Side chains at the interface of a minibinder and a Streptomyces regulatory protein

The target was a regulatory protein from Streptomyces, or possibly one domain of it. Its site was largely helical, with nonpolar patches set among many arginines and acidic residues. The binder was a helical miniprotein of 72 residues.

Target sequence: MGVRTRHATADLRMRRCAAEFVRRVSARSRLPLDYSVDSLGVVDFIVDEMRGEGREPADAGRVLFELGAYTGEVLVRRVGAVWVEFDPEQRELFGRPVGVRTPDGRLWNPLGKVVRRFETGGRESVRALYREARGLPRPSPPRRPGPVRGR

Starting binder: SDSIADKYGLDKKDRKNVQKLRENLYEDAKNGLFDPNDPEQQKLLESFAKFLKERREKKGGSSAVEIWDLLQ

Predicted starting complex, target first:
Amino acid sequence: MGVRTRHATADLRMRRCAAEFVRRVSARSRLPLDYSVDSLGVVDFIVDEMRGEGREPADAGRVLFELGAYTGEVLVRRVGAVWVEFDPEQRELFGRPVGVRTPDGRLWNPLGKVVRRFETGGRESVRALYREARGLPRPSPPRRPGPVRGR
Amino acid sequence: SDSIADKYGLDKKDRKNVQKLRENLYEDAKNGLFDPNDPEQQKLLESFAKFLKERREKKGGSSAVEIWDLLQ
């Protein structure tokens, strides 16, 4: 059994989680969650709306996890990433049990990114996470440094 | 002016949300990643604008259905 076998369970679980979320939301709204890169802007919007509505963190946790699973699945489909289970040191660093690895070997934390945006407002962006994972330059530099990659 | 936002008669806040989504598309086009005339990009923007309009229509136009209720 190799590293691939250990992570295949994470891939299936997170893909199913995202698919169930998309199906549920699509039955109730026209929100365009079509796994496109551009739909990551819709994820940022959803998080901002939940925050503006005053959702309690304890109640929002399941939806934030589902949004993180969806975000990671976009990276899987559009960047060639794979889901990985974090080892104990990575879990300590990222604060989450799973994330994605891009073909260049870097690790990314879509679950954490979504939660951080909910907690801190619009400084954390899953669309910006996609740009970083592709190796694209950051949009116009802020007067303050941007958020730490992958946390 | 935003022709999709005009088509759906979006208010100021909803126009800002469409504009944010467009800015992502523009940034990708500037880096050579996407064709800004891609029909799928336009389809996504139109679906989003329609969502914003419908969300307010259910509440009589002055407020919007909470996103939380749509995610359950």

Nothing was tested at the bench: the structures and all changes in binding were computed.

The binder's second helix ran past target Phe45 and Asp38 toward Arg127 and Arg131. Its third helix lay along the target loop around Pro32, and its fourth reached Met50 and Val63. Each design was made from the current lead, initially the starting binder, and compared with it. Swaps always refer to binder residues.

The first design was Asp28Val. Asp28 formed salt bridges with target Arg127 and Arg131, although it also sat near the like charge of target Asp38. Predicted affinity decreased sharply. The valine rested against target Val37, but it could not pair with the arginines. Those salt bridges were probably worth much more than relief from the nearby negative charge.

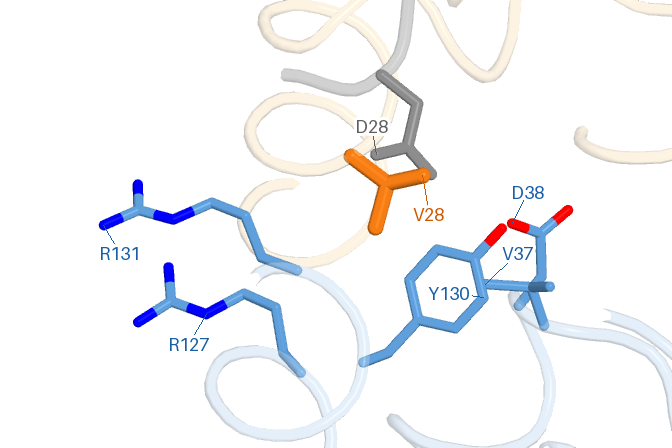
Asp28Val beside target Val37, Asp38, Arg127 and Arg131, with the old side chain gray, the new one orange and target residues blue. Throughout, dashed lines are the polar contacts of just the one model drawn; only those that persist from model to model count as bonds in the text.

Glu66Pro changed the loop before the fourth helix, where the glutamate bridged to target Arg55 but lay against target Glu53. This design came out ahead in the prediction and became the current lead. Proline only grazed Glu53, while farther away binder Asn31 and Leu33 gained contacts with target Leu136 and Tyr130, respectively. Removing a repulsion may have helped, as may stiffening the loop, since proline's ring restricts the backbone.

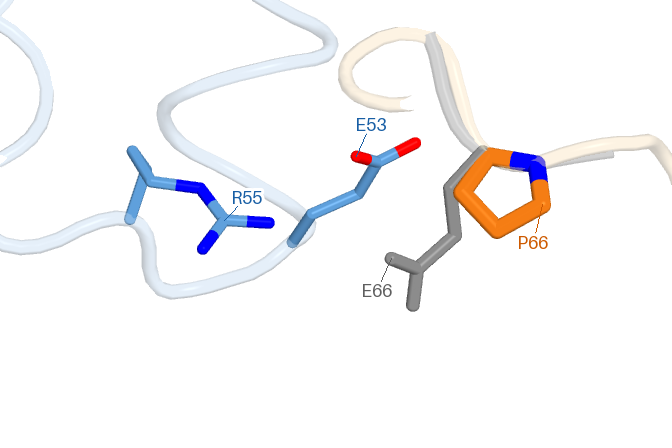
Glu66Pro near target Glu53 and Arg55.

Phe51Leu, Leu52Gln and Glu54Arg were made together in the third helix. Phe51 touched target Ser29, Arg30, Leu31 and Phe45, Leu52 also met Phe45, and Glu54 paired with Arg30. The combination was predicted to impair binding severely. The binder shifted, Leu51 kept only target Leu31, Gln52 hardly reached Phe45, and Arg54 hydrogen-bonded to the backbone of target Ser29. Lost nonpolar packing and the charge reversal were both plausible causes.

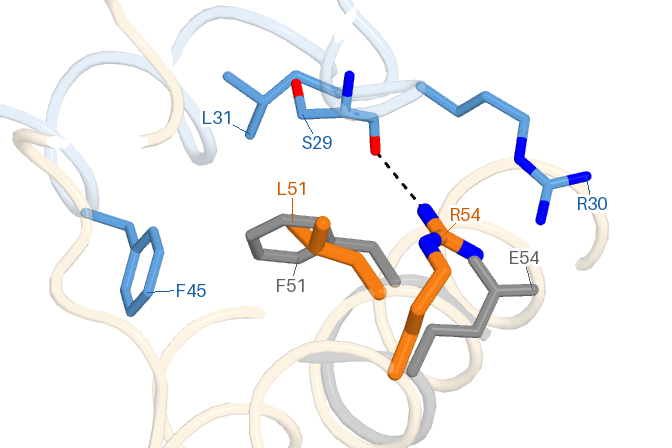
Phe51Leu and Glu54Arg with target Ser29, Arg30, Leu31 and Phe45.

Leu52Phe, on its own, enlarged a side chain resting on target Phe45. It came out behind in the prediction. The new ring still met Phe45, but the salt bridge from binder Lys13 to target Glu49 disappeared, along with contacts to target Leu136 and Val37. Others formed, so the cause was unclear; the extra bulk may have disturbed the fit in this setting.

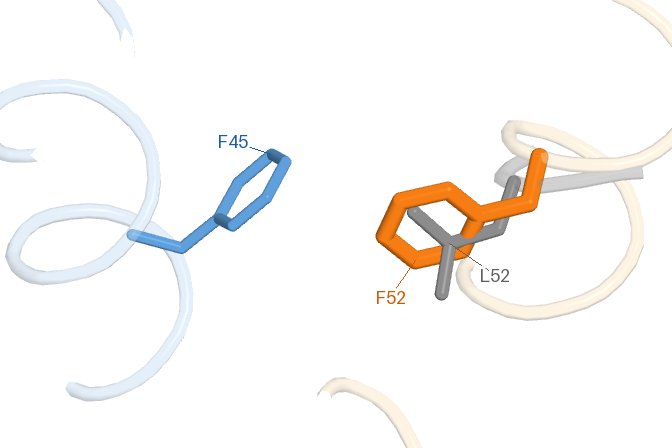
Leu52Phe next to target Phe45.

Ser47Ala removed a hydroxyl from a residue lying against target Pro32. Predicted affinity was essentially unchanged, and the lead stood. Alanine made the same contact, suggesting that the hydroxyl contributed little.

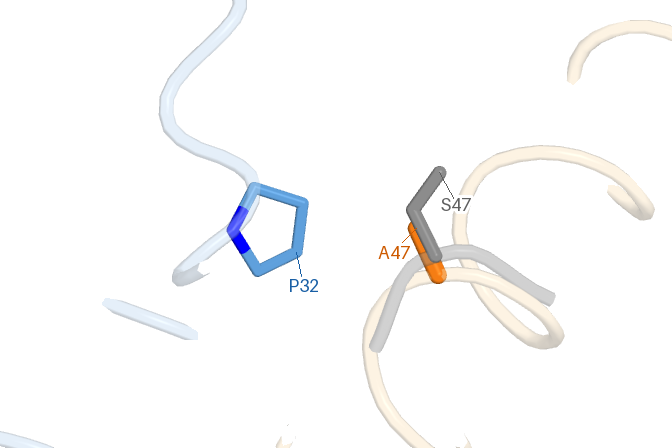
Ser47Ala beside target Pro32.

The next design combined Asn24Asp, Val65Ala and Pro66Ala. Asn24 lay against target Arg127, Val65 had no lasting partner, and Pro66 brushed target Glu53. Here predicted affinity fell a long way. Asp24 formed a salt bridge with target Arg131 in place of the Arg127 contact, both alanines skimmed Glu53, and binder Lys13 lost target Glu49. A looser loop could have been responsible, though no swap was isolated. A new salt bridge evidently did not guarantee a predicted gain.

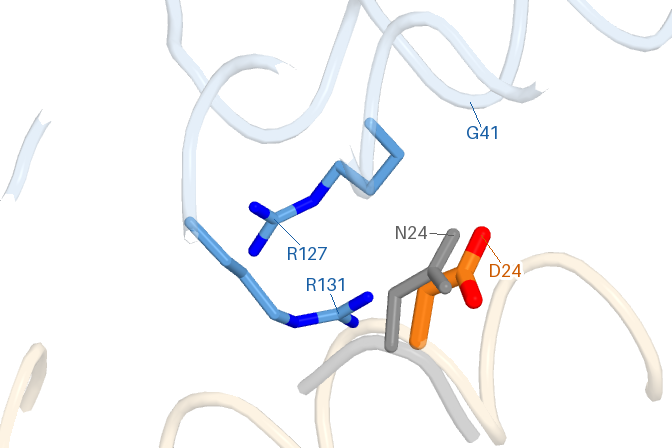
Asn24Asp with target Gly41, Arg127 and Arg131.

Leu25Asn, Leu44Tyr and Leu52Phe replaced leucines that touched, in turn, target Asp38; Pro32, Asp38 and Ser39; and Phe45. The prediction put this design level with the lead, and it was not kept. Asn25 hydrogen-bonded to Asp38, and Phe52 stayed on Phe45. Tyr44 extended to target Asp34 and Val42 and hydrogen-bonded to the backbone of Pro32. Because Leu52Phe alone had been unfavorable, its companions may have offset it.

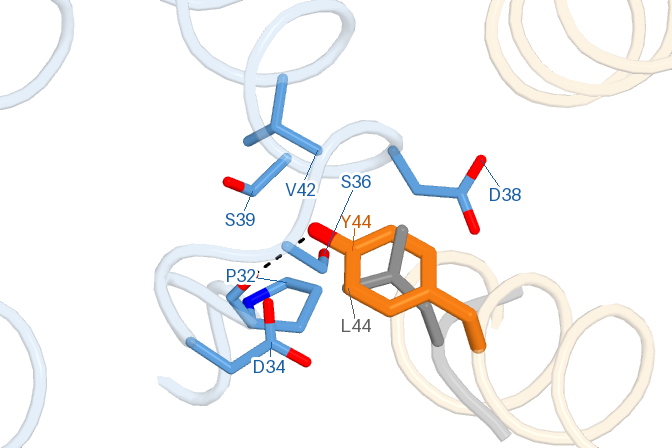
Leu44Tyr among target Pro32, Asp34, Asp38, Ser39 and Val42.

Leu21Phe, Gln41Phe and Leu70Phe placed rings where the binder met target Gly41, lightly touched Asp38 and leaned on Ser29, respectively. The set was predicted to be tolerated, without advantage. Phe21 added target Val42, Phe41 settled against Asp38, and Phe70 added target Arg28. Contacts with target Tyr130 and Val37 were lost, however, so the larger side chains may simply have traded some packing for other packing.

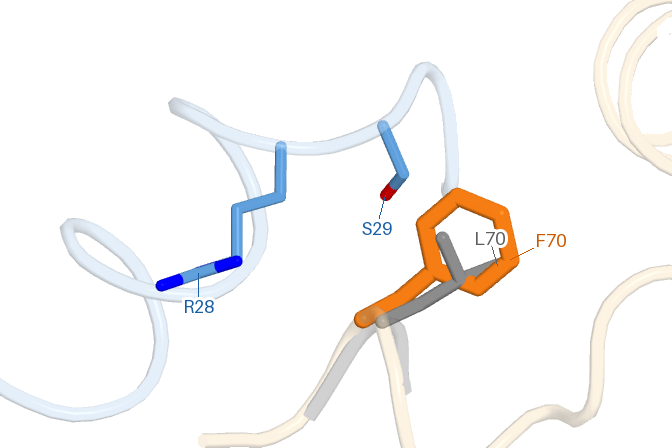
Leu70Phe beside target Arg28 and Ser29.

Lys13Glu, Asn17His and Trp68Leu followed. Lys13 paired with target Glu49, Asn17 touched target Phe45, and Trp68 covered target Met50, Arg55, Asp59, Ala60 and Val63. Predicted affinity held about steady, and the lead was retained. Glu13 had no regular partner, His17 stayed at Phe45, and Leu68 lay against target Glu49, Met50 and Glu53. The binder shifted, and its Asn24 found hydrogen bonds to target Asp48 and Arg117, which may have compensated for the losses.

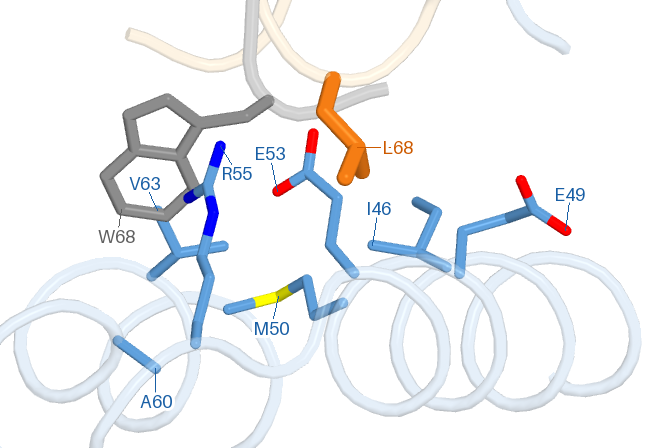
Trp68Leu with target Glu49, Met50, Glu53, Arg55 and Val63.

Another design joined Lys30Arg, Asn31Asp and Ser47Ala. Lys30 had no consistent contact, Asn31 touched target Leu136, and Ser47 touched target Pro32. It came out neither ahead nor behind in the prediction. Arg30 just reached target Arg143, Asp31 formed a salt bridge with target Arg131, and Ala47 stayed on Pro32. The bridge may have done little more than replace the Leu136 contact.

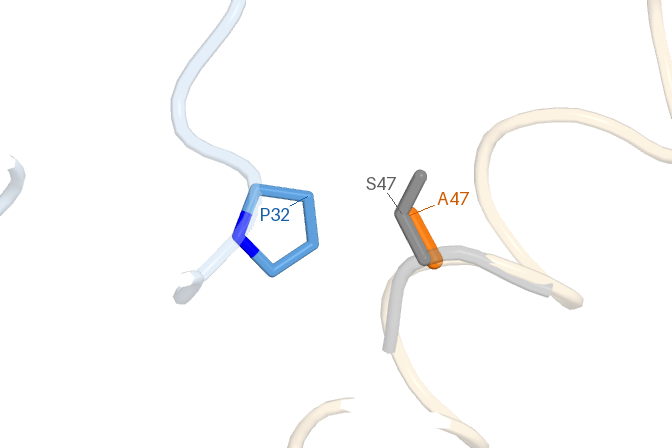
Ser47Ala against target Pro32.

Leu33Met altered a loop residue in contact with target Tyr130 and Leu136. The swap was predicted to leave binding much as it was. Methionine kept Leu136 and exchanged Tyr130 for target Arg134, apparently an even trade between similarly nonpolar side chains.

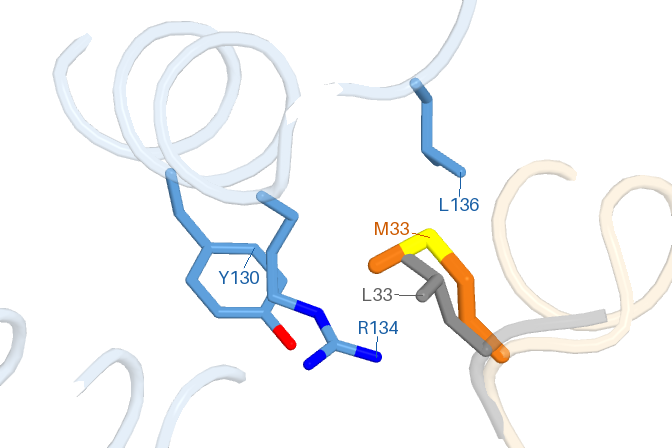
Leu33Met near target Tyr130, Arg134 and Leu136.

Asn31Asp, Leu44Tyr and Trp68Phe were then combined. Asn31 met target Leu136, Leu44 met target Pro32, Asp38 and Ser39, and Trp68 spanned the target patch around Met50 and Val63. Predicted affinity increased, and this became the current lead, with Pro66 carried along. Asp31 paired with target Arg131, while Tyr44 again made its broader contact and its hydrogen bond to the Pro32 backbone. Phe68 kept the tryptophan's partners, including a backbone hydrogen bond with target Glu53. Nearby, binder Ile67 gained target Ile46, and binder Leu71 moved from Ile46 and Met50 toward Val25. The smaller ring may have let this helix settle differently, but no swap could be credited alone; the other two had each appeared in neutral combinations.

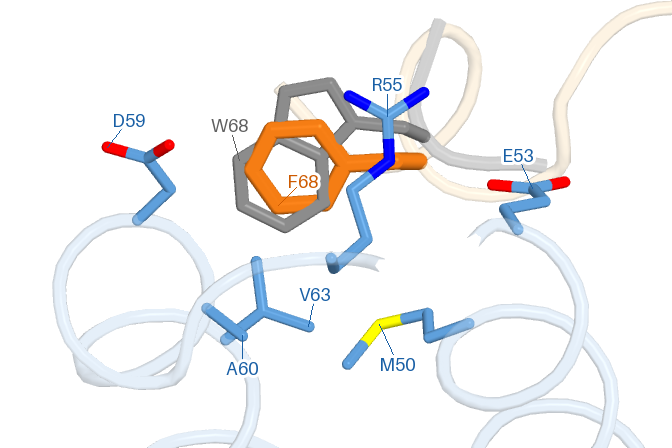
Trp68Phe among target Met50, Glu53, Arg55, Ala60 and Val63.

On the new lead came Gln41His, Lys50Arg and Lys58Met. Gln41 grazed target Asp38, Lys50 had no stable partner, and Lys58 hydrogen-bonded to the backbone of target Arg28. Together they made no clear difference to predicted affinity. His41 hydrogen-bonded to Asp38, Arg50 lay against the like-charged target Arg30, and Met58 traded the lysine's bond for contact with target Ser29. Small gains and losses may have cancelled.

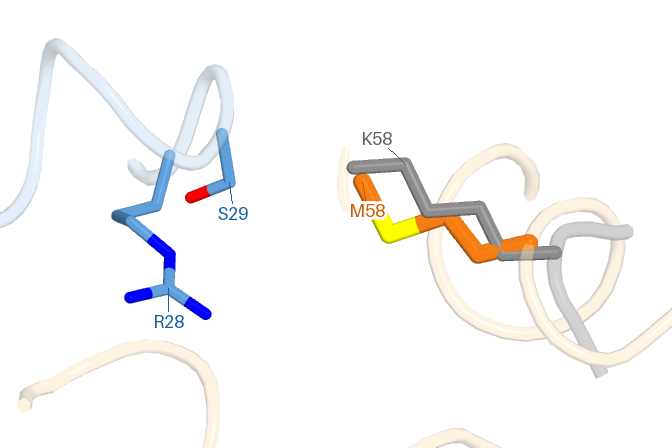
Lys58Met beside target Arg28 and Ser29.

Lys12Pro changed a second-helix residue that made no sustained contact with the target. It was predicted to be neutral. Proline made none either, and its position near the start of the helix, where proline is most easily accommodated, may explain the tolerance.

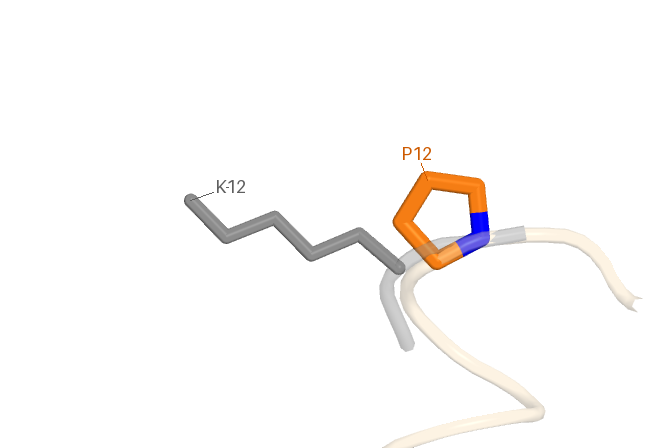
Lys12Pro, with no target residue near enough to be drawn.

Leu33Val shortened a side chain that now touched only target Leu136. The prediction barely moved. Valine still reached Leu136, so this position seemed to accept nonpolar residues of several shapes.

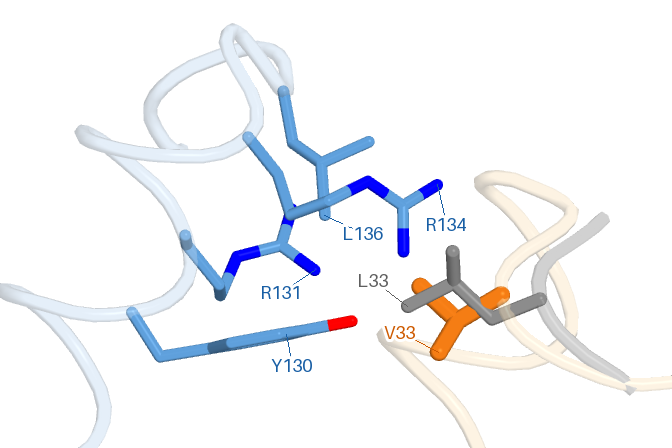
Leu33Val with target Tyr130, Arg131, Arg134 and Leu136.

Ser47Ala was tried in this lead too, where the serine still adjoined target Pro32. Once more it was predicted to be tolerated, with no gain. Alanine preserved the contact, again suggesting that either small residue would serve.

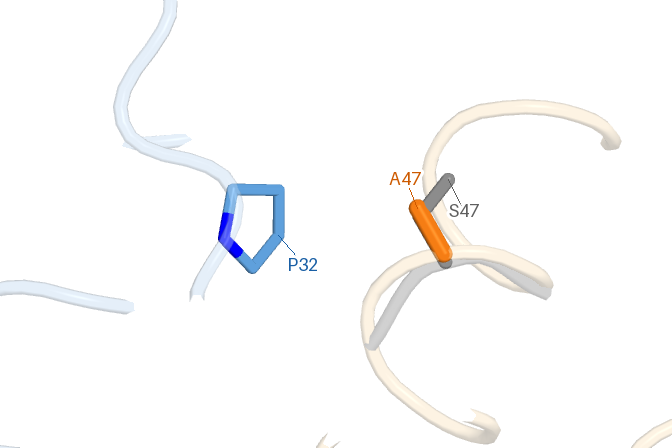
Ser47Ala alongside target Pro32.

Gln41His was next made singly, replacing the glutamine at the fringe of target Asp38. Predicted affinity stayed about the same. Histidine formed its hydrogen bond to Asp38, but such a bond often gains little because both partners must give up bonds to water.

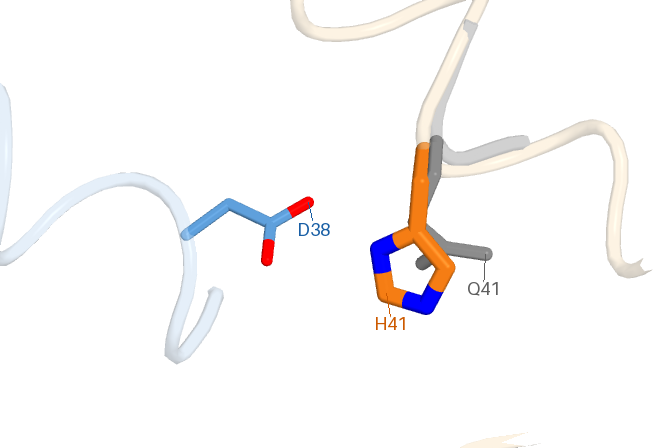
Gln41His next to target Asp38.

Leu71Glu changed a fourth-helix residue that lay against target Phe21, Val25 and Val63 and made a backbone hydrogen bond with target Arg24. The swap was predicted to be highly damaging. Glutamate left that site and only skirted target Arg55, Asp59 and Val63. Binder Ile67 lost target Met50, and binder Arg55 lost its salt bridge to target Glu53. Burying a charge among nonpolar residues is costly, which probably drove the rearrangement.

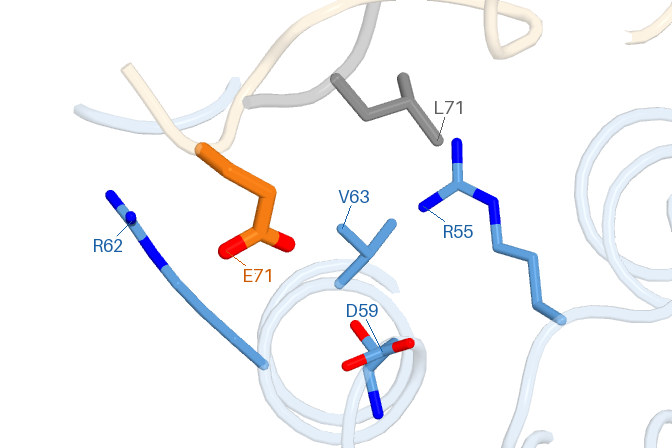
Leu71Glu near target Arg55, Asp59, Arg62 and Val63, with the old binder laid onto the new pose.

Asn17His, Tyr44Phe and Lys58Met changed residues that, in turn, touched target Phe45, hydrogen-bonded to the Pro32 backbone while covering its neighbors, and bonded to the Arg28 backbone. This design drew level with the lead in the prediction and did not replace it. His17 remained at Phe45, Met58 scarcely met Arg28, and Phe44 kept all the tyrosine's packing without its hydrogen bond. The ring therefore seemed to matter more than the hydroxyl.

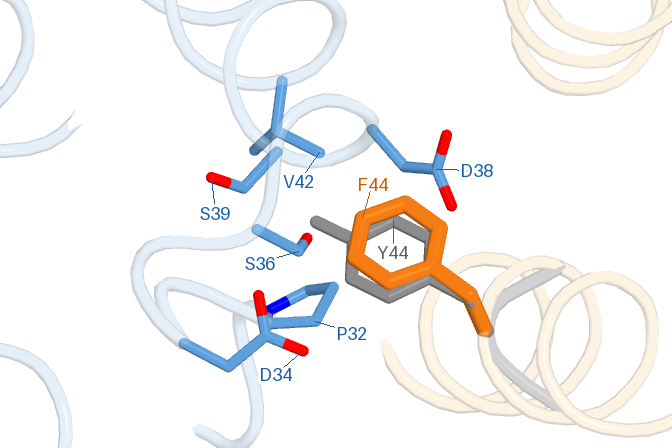
Tyr44Phe among target Pro32, Asp34, Asp38, Ser39 and Val42.

The best design overall carried Asn31Asp, Leu44Tyr, Glu66Pro and Trp68Phe. It came out far ahead of the starting binder in the prediction, and its interface was modelled with confidence.

Final binder: SDSIADKYGLDKKDRKNVQKLRENLYEDAKDGLFDPNDPEQQKYLESFAKFLKERREKKGGSSAVPIFDLLQ

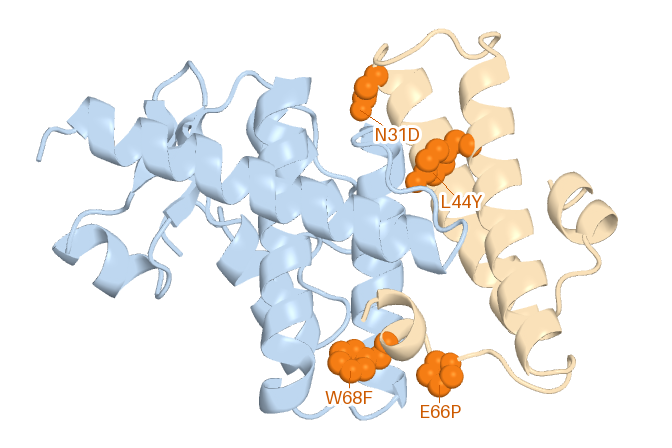
The whole final complex, with the target pale blue, the binder pale orange and side chains that differ from the start as orange spheres.

Taken together, the predictions favored nonpolar anchors flanked by matched charges. On the single-swap evidence, the binder needed a nonpolar residue such as leucine at 71, facing target Phe21, Val25 and Val63, and an acid at 28, facing target Arg127 and Arg131. Proline was preferred to glutamate at 66, and leucine to phenylalanine at 52, against target Phe45.

Combined swaps gave less certain support for an aromatic ring at binder position 44 beside target Pro32, phenylalanine at 68 beside target Met50, and aspartate at 31 beside target Arg131. They also favored keeping binder Phe51 and Glu54 against the target loop around Arg30. Binder Phe48 and Ile67 made broad contacts but were never varied, while positions 12, 33, 41 and 47 accepted substitutions without predicted gain. The changes to avoid, by these predictions, were putting charge into the nonpolar site at 71, removing the acid at 28, and stripping the third helix of its nonpolar and acidic contacts together.